A binder for this site on the butyrophilin subfamily 2 member A2-like protein of the paddlefish, Polyodon spathula, faces a mixed chemical problem. The loops present oily methionines and aromatic rings, while acidic and basic side chains lie close by. Covering the oily groups can pay, but it also brings the binder near charges that need water or a suitable partner.

The structures and outcomes described here all came from a computational model, so they are plausible predictions that no experiment has checked.

The target sequence: MEVTMDENTANKYLSVTNGKQVKVNPTASDKPPSLDRFDMKPCVLSRQAYNSGIIKVEVDVDKINMWRVGVVTKSAKRHGFTMMQPSNYYWVVEWNGRELVALDYTQIVIHKKFIRTLVMYLDVDNKKVTFDVDDNVNVYTFDRMAFSEPLYILFSTTDENNQLTIK

The starting design, a 64-residue minibinder: MSEEQKEINRKVREFIEEIMRRGGDWEYDFEELYEEIEDEKVKKAIKENAFHILKKLRKYELER

Backbone model:
Amino acid sequence: MEVTMDENTANKYLSVTNGKQVKVNPTASDKPPSLDRFDMKPCVLSRQAYNSGIIKVEVDVDKINMWRVGVVTKSAKRHGFTMMQPSNYYWVVEWNGRELVALDYTQIVIHKKFIRTLVMYLDVDNKKVTFDVDDNVNVYTFDRMAFSEPLYILFSTTDENNQLTIK
Amino acid sequence: MSEEQKEINRKVREFIEEIMRRGGDWEYDFEELYEEIEDEKVKKAIKENAFHILKKLRKYELER
Repeated sequence: MEVTMDENTANKYLSVTNGKQVKVNPTASDKPPSLDRFDMKPCVLSRQAYNSGIIKVEVDVDKINMWRVGVVTKSAKRHGFTMMQPSNYYWVVEWNGRELVALDYTQIVIHKKFIRTLVMYLDVDNKKVTFDVDDNVNVYTFDRMAFSEPLYILFSTTDENNQLTIK
Repeated sequence: MSEEQKEINRKVREFIEEIMRRGGDWEYDFEELYEEIEDEKVKKAIKENAFHILKKLRKYELER
């Protein structure tokens, strides 16, 4: 099944188009309150949760000055401003406008050049997720991930001028 | 603007400034300080403006 974004999980400042693009709407949209919706974190989740196999996601991140992409457990806290790190069941990489950082148990700088395409490989059965950036293979791997429930794919941005696109 | 709203705005500004003053991991400080706030009206104001506050803190971090 194709990876798509679930608008029902999107923060009020994020708009999802065709399940494939997410962009900031700076005036916020009228979204119904929901226990499934991020209320402070500018995030959106995939529609499907994954409990087995290998899932490949290719994301156009060109020109975006801030984004996060990764995975999160089904029951991980979505409300409030919990840090998005493995102790909270988030495994994400972040482009902060200057460098790509893995938000592991410590923050690890993995790439310092502008990125056009991010590829994520989620290997649920082997409990790892691997990232490629442009022509650079496996710039980071979260391995030995501690989870016992399905994973959603997470997308996040605060860039008001550009959008994240699932290719 | 009411006196109550002026006080809420002041406390939100103080929240942001304390995170900046600490100069450390701003996300950790945001989470910690936010949960310590007892005034529910101040918490609500931070929550409703979280997107813009996050952008400000991130910009500050990159520029220092």

The binder met the target with its second and third helices. A script chose the substitutions, and each mutant was built on and compared with the working design, meaning the best one found up to that point.

## Threonine at position 30

Think of threonine in place of the binder's Phe30 as a large downgrade to predicted binding. From the second helix, the phenylalanine had touched both Met40 and Phe81, which belong to separate target loops. With threonine, the model could no longer place the binder reliably. A small, partly polar side chain probably could not cover the oily surface that the ring had spanned. The starting sequence remained the working design.

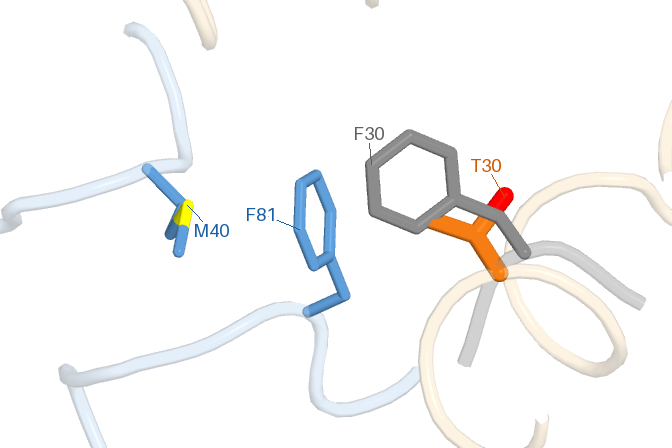
Threonine in place of Phe30 near the target's Met40 and Phe81, with the old side chain in gray, the new one in orange and target residues in blue. In every panel, a dashed line is a polar contact in that particular model; the text follows the consensus of the predictions, so the two can differ.

## Glycine at position 45

On this prediction, glycine in place of Ala45 left binding about the same. Neither residue made a lasting contact with the target from this spot on the binder's third helix. Glycine generally makes a helix less stable, but no such cost was evident in the outcome. Alanine stayed.

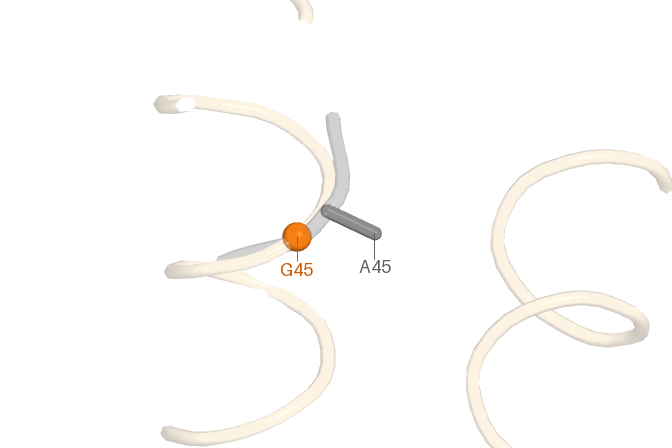
Glycine in place of Ala45, with no target residue close enough to be drawn.

## Valine at position 61

For valine in place of Glu61, the model expected binding to hold. This position, late in the third helix, had no consistent partner on the target before or after the substitution. Trading a charge for a small hydrocarbon branch seemed to matter little where neither engaged the target, and the mutant was not carried forward.

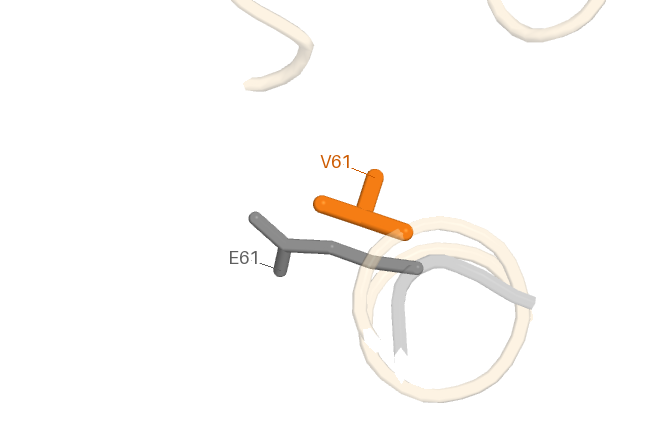
Valine in place of Glu61, with no target residue near enough to show.

## Lysine at position 27

With lysine in place of Glu27, the mutant's modelled affinity was lower than the working design's. The glutamate, on the second helix, had rested against the target's Phe81 and formed a salt bridge with Arg68, although it also sat near the negative Glu94.

Lysine reversed the arrangement. It paired with Glu94, kept Phe81 and reached Met83, but it brought a positive charge close to Arg68. The result suggested that, in this design, complementing Arg68 was worth more than complementing Glu94. Glutamate was retained.

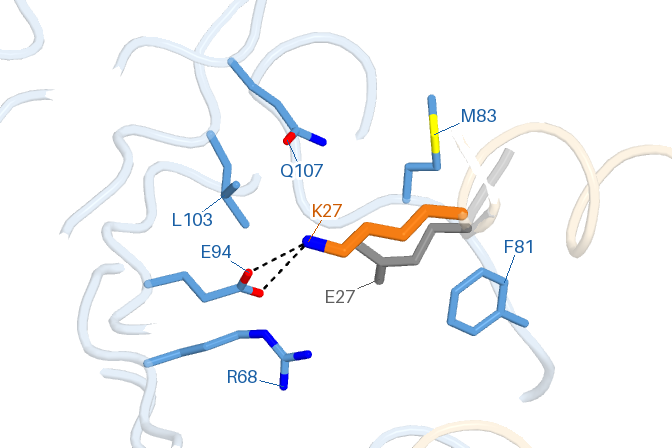
Lysine in place of Glu27, with target residues including Arg68, Phe81, Met83 and Glu94.

## Glutamate at position 51

Glutamate in place of Phe51 was expected to lower affinity sharply. The ring had projected from the binder's third helix to lie among the target's Tyr13, Val24, Pro42 and Thr158, and the mutant gave no trustworthy bound structure. That patch offered mainly nonpolar surface, so losing the ring and asking a carboxylate to shed its water there were both likely costs. The substitution was dropped.

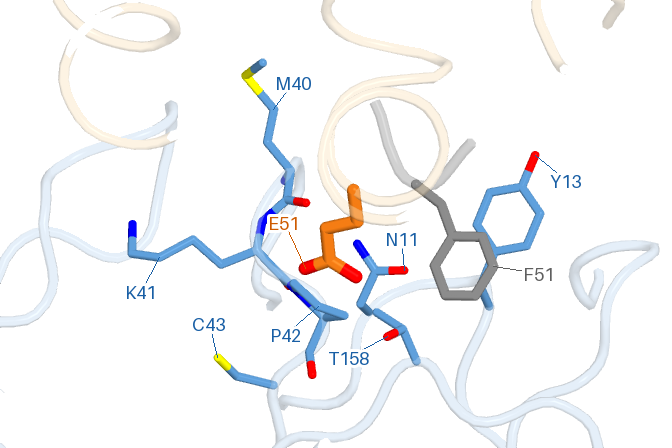
Glutamate in place of Phe51, overlaid on the earlier design's pose, with target residues including Tyr13, Pro42 and Thr158.

## Valine at position 27

Relative to the working design, valine in place of Glu27 made a far poorer predicted binder. The glutamate's contacts with the target's Arg68 and Phe81 gave way to a complex too uncertain to interpret.

Like lysine, valine offered Arg68 no negative partner. It is also short and branched near the backbone, which suits a helix poorly and limits its reach toward Phe81. Those added handicaps might explain why it fared worse than lysine. Glu27 stayed.

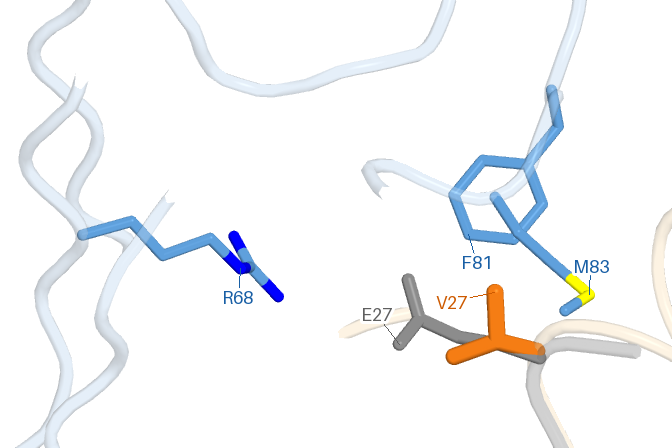
Valine in place of Glu27, shown with the target's Arg68, Phe81 and Met83.

## Valine at position 58

Valine in place of Arg58 amounted to a major downgrade in modelled binding. The arginine, on the third helix, had lain against the target's Met66 while holding its positive charge near Arg68. Valine removed that charge, yet the model found no dependable way to dock the mutant. Removing a repulsion was evidently not enough, perhaps because this position also needed an unbranched stem and a polar tip. The working design was unchanged.

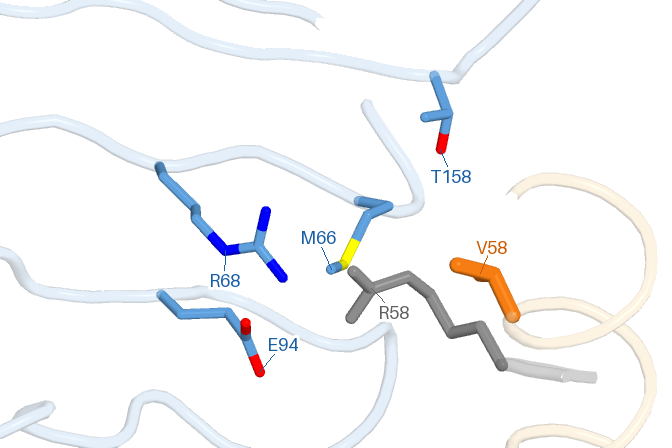
Valine in place of Arg58, beside the target's Met66, Arg68, Glu94 and Thr158.

## Asparagine at position 51

The prediction for asparagine in place of Phe51 was much weaker binding. As with glutamate, the binder had no well-defined position once the ring was gone from the target's Tyr13, Val24, Pro42 and Thr158. Asparagine is neutral, so charge alone could not account for both results. The simpler inference was that this patch needed a large hydrophobic side chain, and phenylalanine was kept.

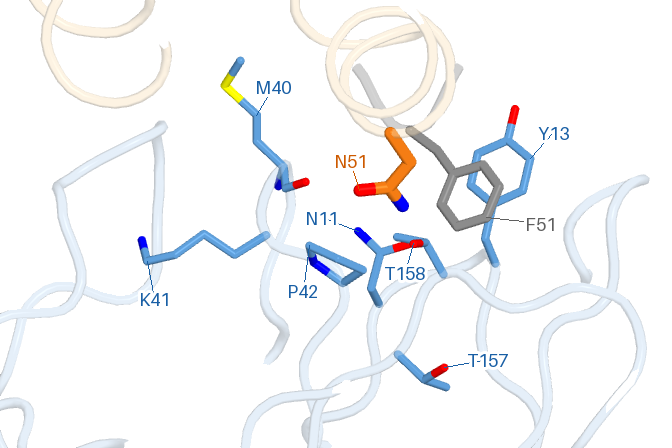
Asparagine in place of Phe51, superposed on the earlier design's pose, with target residues including Tyr13, Pro42 and Thr158.

## Tryptophan at position 60

For tryptophan in place of Tyr60, the model expected binding to rise. Neither aromatic residue touched the target consistently, though elsewhere on the third helix the binder's Leu54 gained a contact with the target's Pro42. The larger ring may have altered how that helix sat, but the contacts did not establish a cause. This mutant became the working design.

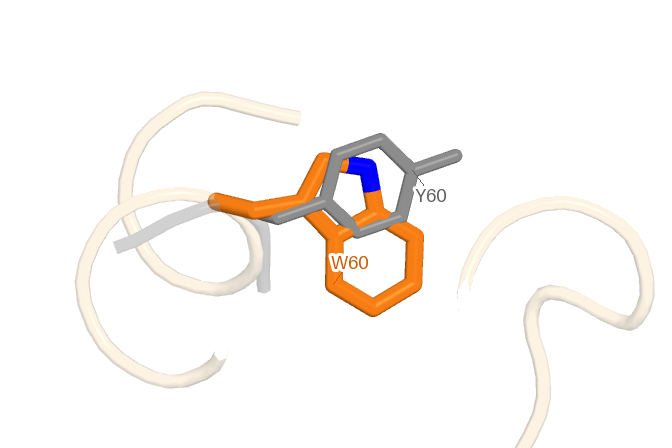
Tryptophan in place of Tyr60, with no target residue within drawing range.

## Glutamate at position 58

With glutamate in place of Arg58, predicted affinity was higher than that of the working design. At this stage the arginine touched the target's Met66 and hydrogen-bonded to Thr158, still with Arg68 nearby. Glutamate preserved both interactions and replaced the repulsion with a salt bridge to Arg68. Unlike valine, it seemingly supplied the reach and polarity of the old residue along with a more suitable charge.

The gain came despite losses elsewhere. The binder's Glu27 gave up its own bridge to Arg68, Leu54 lost Pro42, and Leu62 lost Asn96. Glu58 was carried forward alongside Trp60.

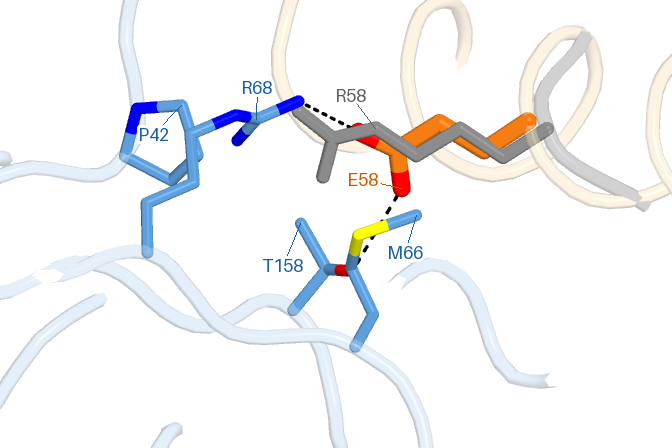
Glutamate in place of Arg58, with the target's Pro42, Met66, Arg68 and Thr158.

## Isoleucine at position 54

Isoleucine in place of Leu54 was expected to raise affinity. Both side chains met the target's Phe81 from the third helix, so the contacts alone did not explain the difference. The two are equally large and similarly oily, and moving the branch point may simply have improved the fit against the ring. Ile54 joined Glu58 and Trp60 in the working design.

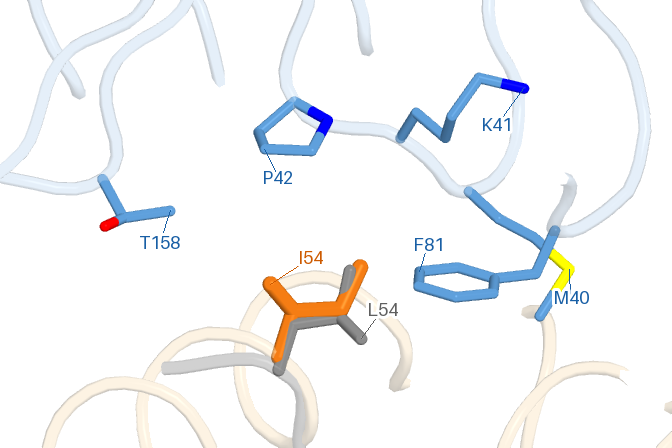
Isoleucine in place of Leu54, with target residues including Met40, Pro42 and Phe81.

## Arginine at position 62

Compared with the working design, arginine in place of Leu62 gave a roughly equivalent binder in the model. Near the end of the third helix, leucine had touched the target's Gly97 and Arg98 and made a backbone hydrogen bond to Arg98. Arginine kept that bond and the Gly97 contact, but leaned against Asn65 instead of Arg98.

The binder's Glu27 also regained its bridge to Arg68, and Ile54 reached Pro42, without a net benefit. A bond made through the backbone can survive a change of side chain, which may explain the tolerance. Leucine stayed.

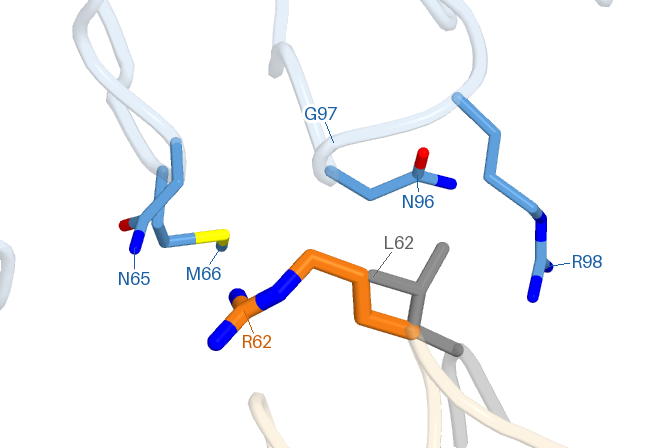
Arginine in place of Leu62, with target residues including Asn65, Gly97 and Arg98.

## Tyrosine at position 56

Think of tyrosine in place of Lys56 as neutral for predicted binding. Its neighbor in the binder, Lys55, formed a salt bridge with the target's Glu160, but position 56 had no stable target contact with either side chain. Each step along a helix turns the side chain by about 100 degrees, so adjacent residues can have very different roles. The tyrosine was not adopted.

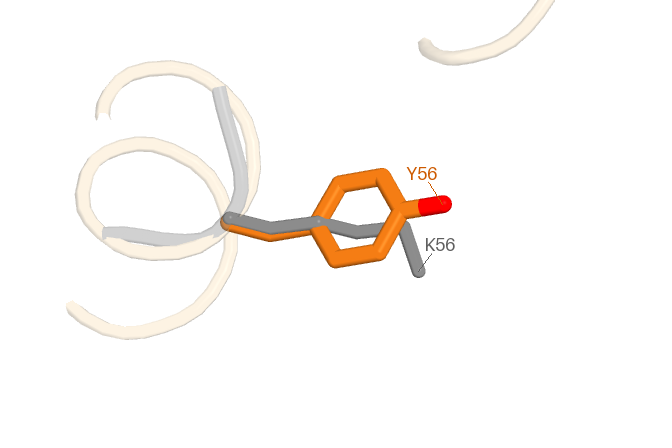
Tyrosine in place of Lys56, with no target residue close enough to appear.

## Methionine at position 30

On this prediction, methionine in place of Phe30 made binding weaker. It kept the contact with the target's Phe81 but lost the one with Met40. The penalty was milder than threonine's, although that mutant came from an earlier working design. Together they suggested that a flexible, oily chain could do part of the job, while a broad ring was better at spanning both loops. Phe30 remained.

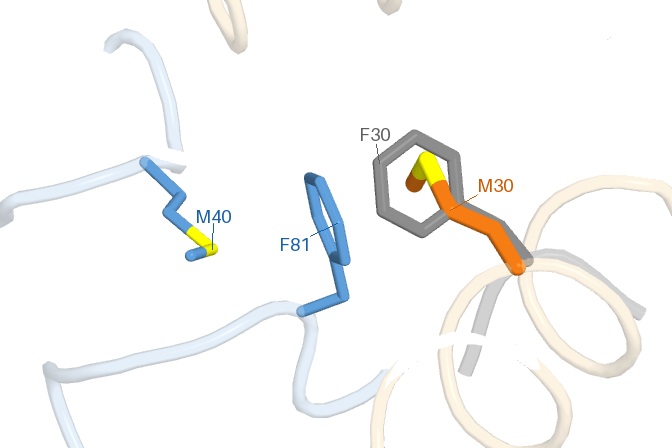
Methionine in place of Phe30, shown with the target's Met40 and Phe81.

## Valine at position 50

For valine in place of Ala50, the model expected little change in binding. Both residues touched the target's Met40 from the third helix, but other contacts shifted. The binder's Glu27 formed a salt bridge with Lys41, and Lys55 hydrogen-bonded to the backbone of Thr158. Meanwhile Phe51 lost Pro42, and His52 lost both its packing and its hydrogen bond with Tyr13. These gains and losses may have cancelled, and alanine was retained.

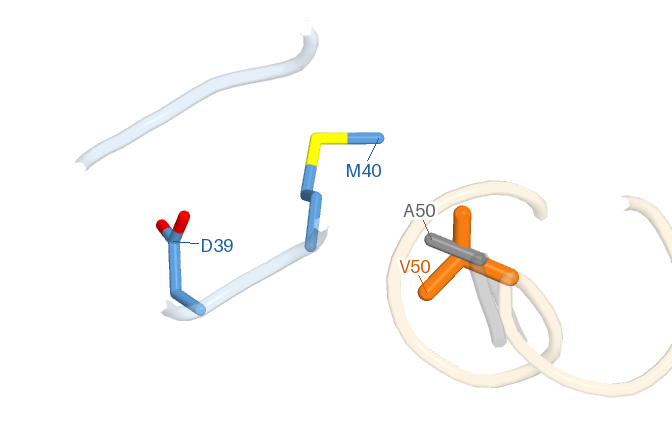
Valine in place of Ala50, next to the target's Asp39 and Met40.

## Isoleucine at position 26

With isoleucine in place of Trp26, modelled affinity fell far below that of the working design. The tryptophan had lain against the target's Phe81 from the second helix, whereas isoleucine made no lasting target contact, and the binder's Glu31 lost Phe81 too.

A new hydrogen bond from the binder's Asp25 to Gln107 and a restored bridge from Glu27 to Arg68 did not compensate. Hydrophobic character alone appeared insufficient without the reach and flat face of the indole ring. The mutant was set aside.

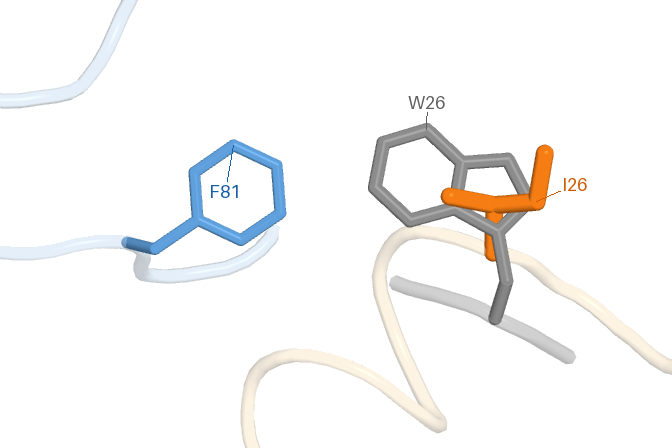
Isoleucine in place of Trp26, shown with the target's Phe81.

## What this target wants

The best design overall carried Ile54, Glu58 and Trp60. It was predicted to bind far better than the starting design, and its interface was modelled with confidence.

The final sequence: MSEEQKEINRKVREFIEEIMRRGGDWEYDFEELYEEIEDEKVKKAIKENAFHIIKKLEKWELER

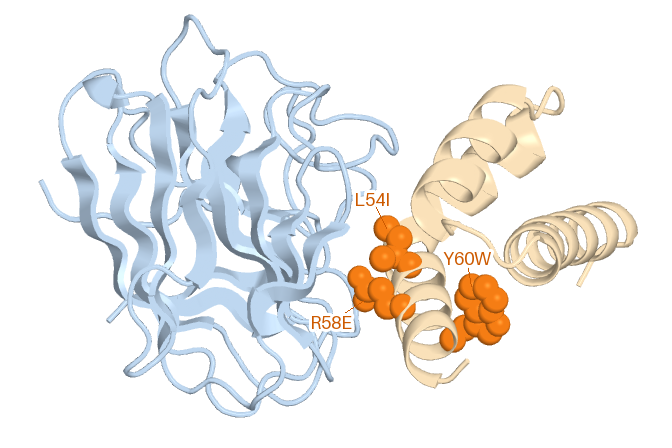
The whole final complex, with the target in pale blue, the binder in pale orange and the side chains that differ from the start as orange spheres.

The predictions favor large aromatic side chains at binder positions 26, 30 and 51: tryptophan against the target's Phe81, phenylalanine spanning Met40 and Phe81, and another phenylalanine among Tyr13, Val24, Pro42 and Thr158. They also prefer isoleucine to leucine at 54, beside Phe81, and tryptophan to tyrosine at 60, for reasons the contacts leave open.

Near the target's Arg68, they favor a negative charge. Glutamate at 58 pairs with that arginine while also engaging Met66 and Thr158. Glutamate was the preferred residue at 27 too, though its alternatives were tested only before Glu58 took over the salt bridge. The binder's Lys47 and Lys55 pair with Asp39 and Glu160, but neither was varied, so their importance is untested.

The substitutions tried at 45, 50, 56, 61 and 62 made little predicted difference. What the model disfavors is a smaller or polar replacement for the aromatic anchors, a positive charge facing Arg68, or valine at 27 or 58.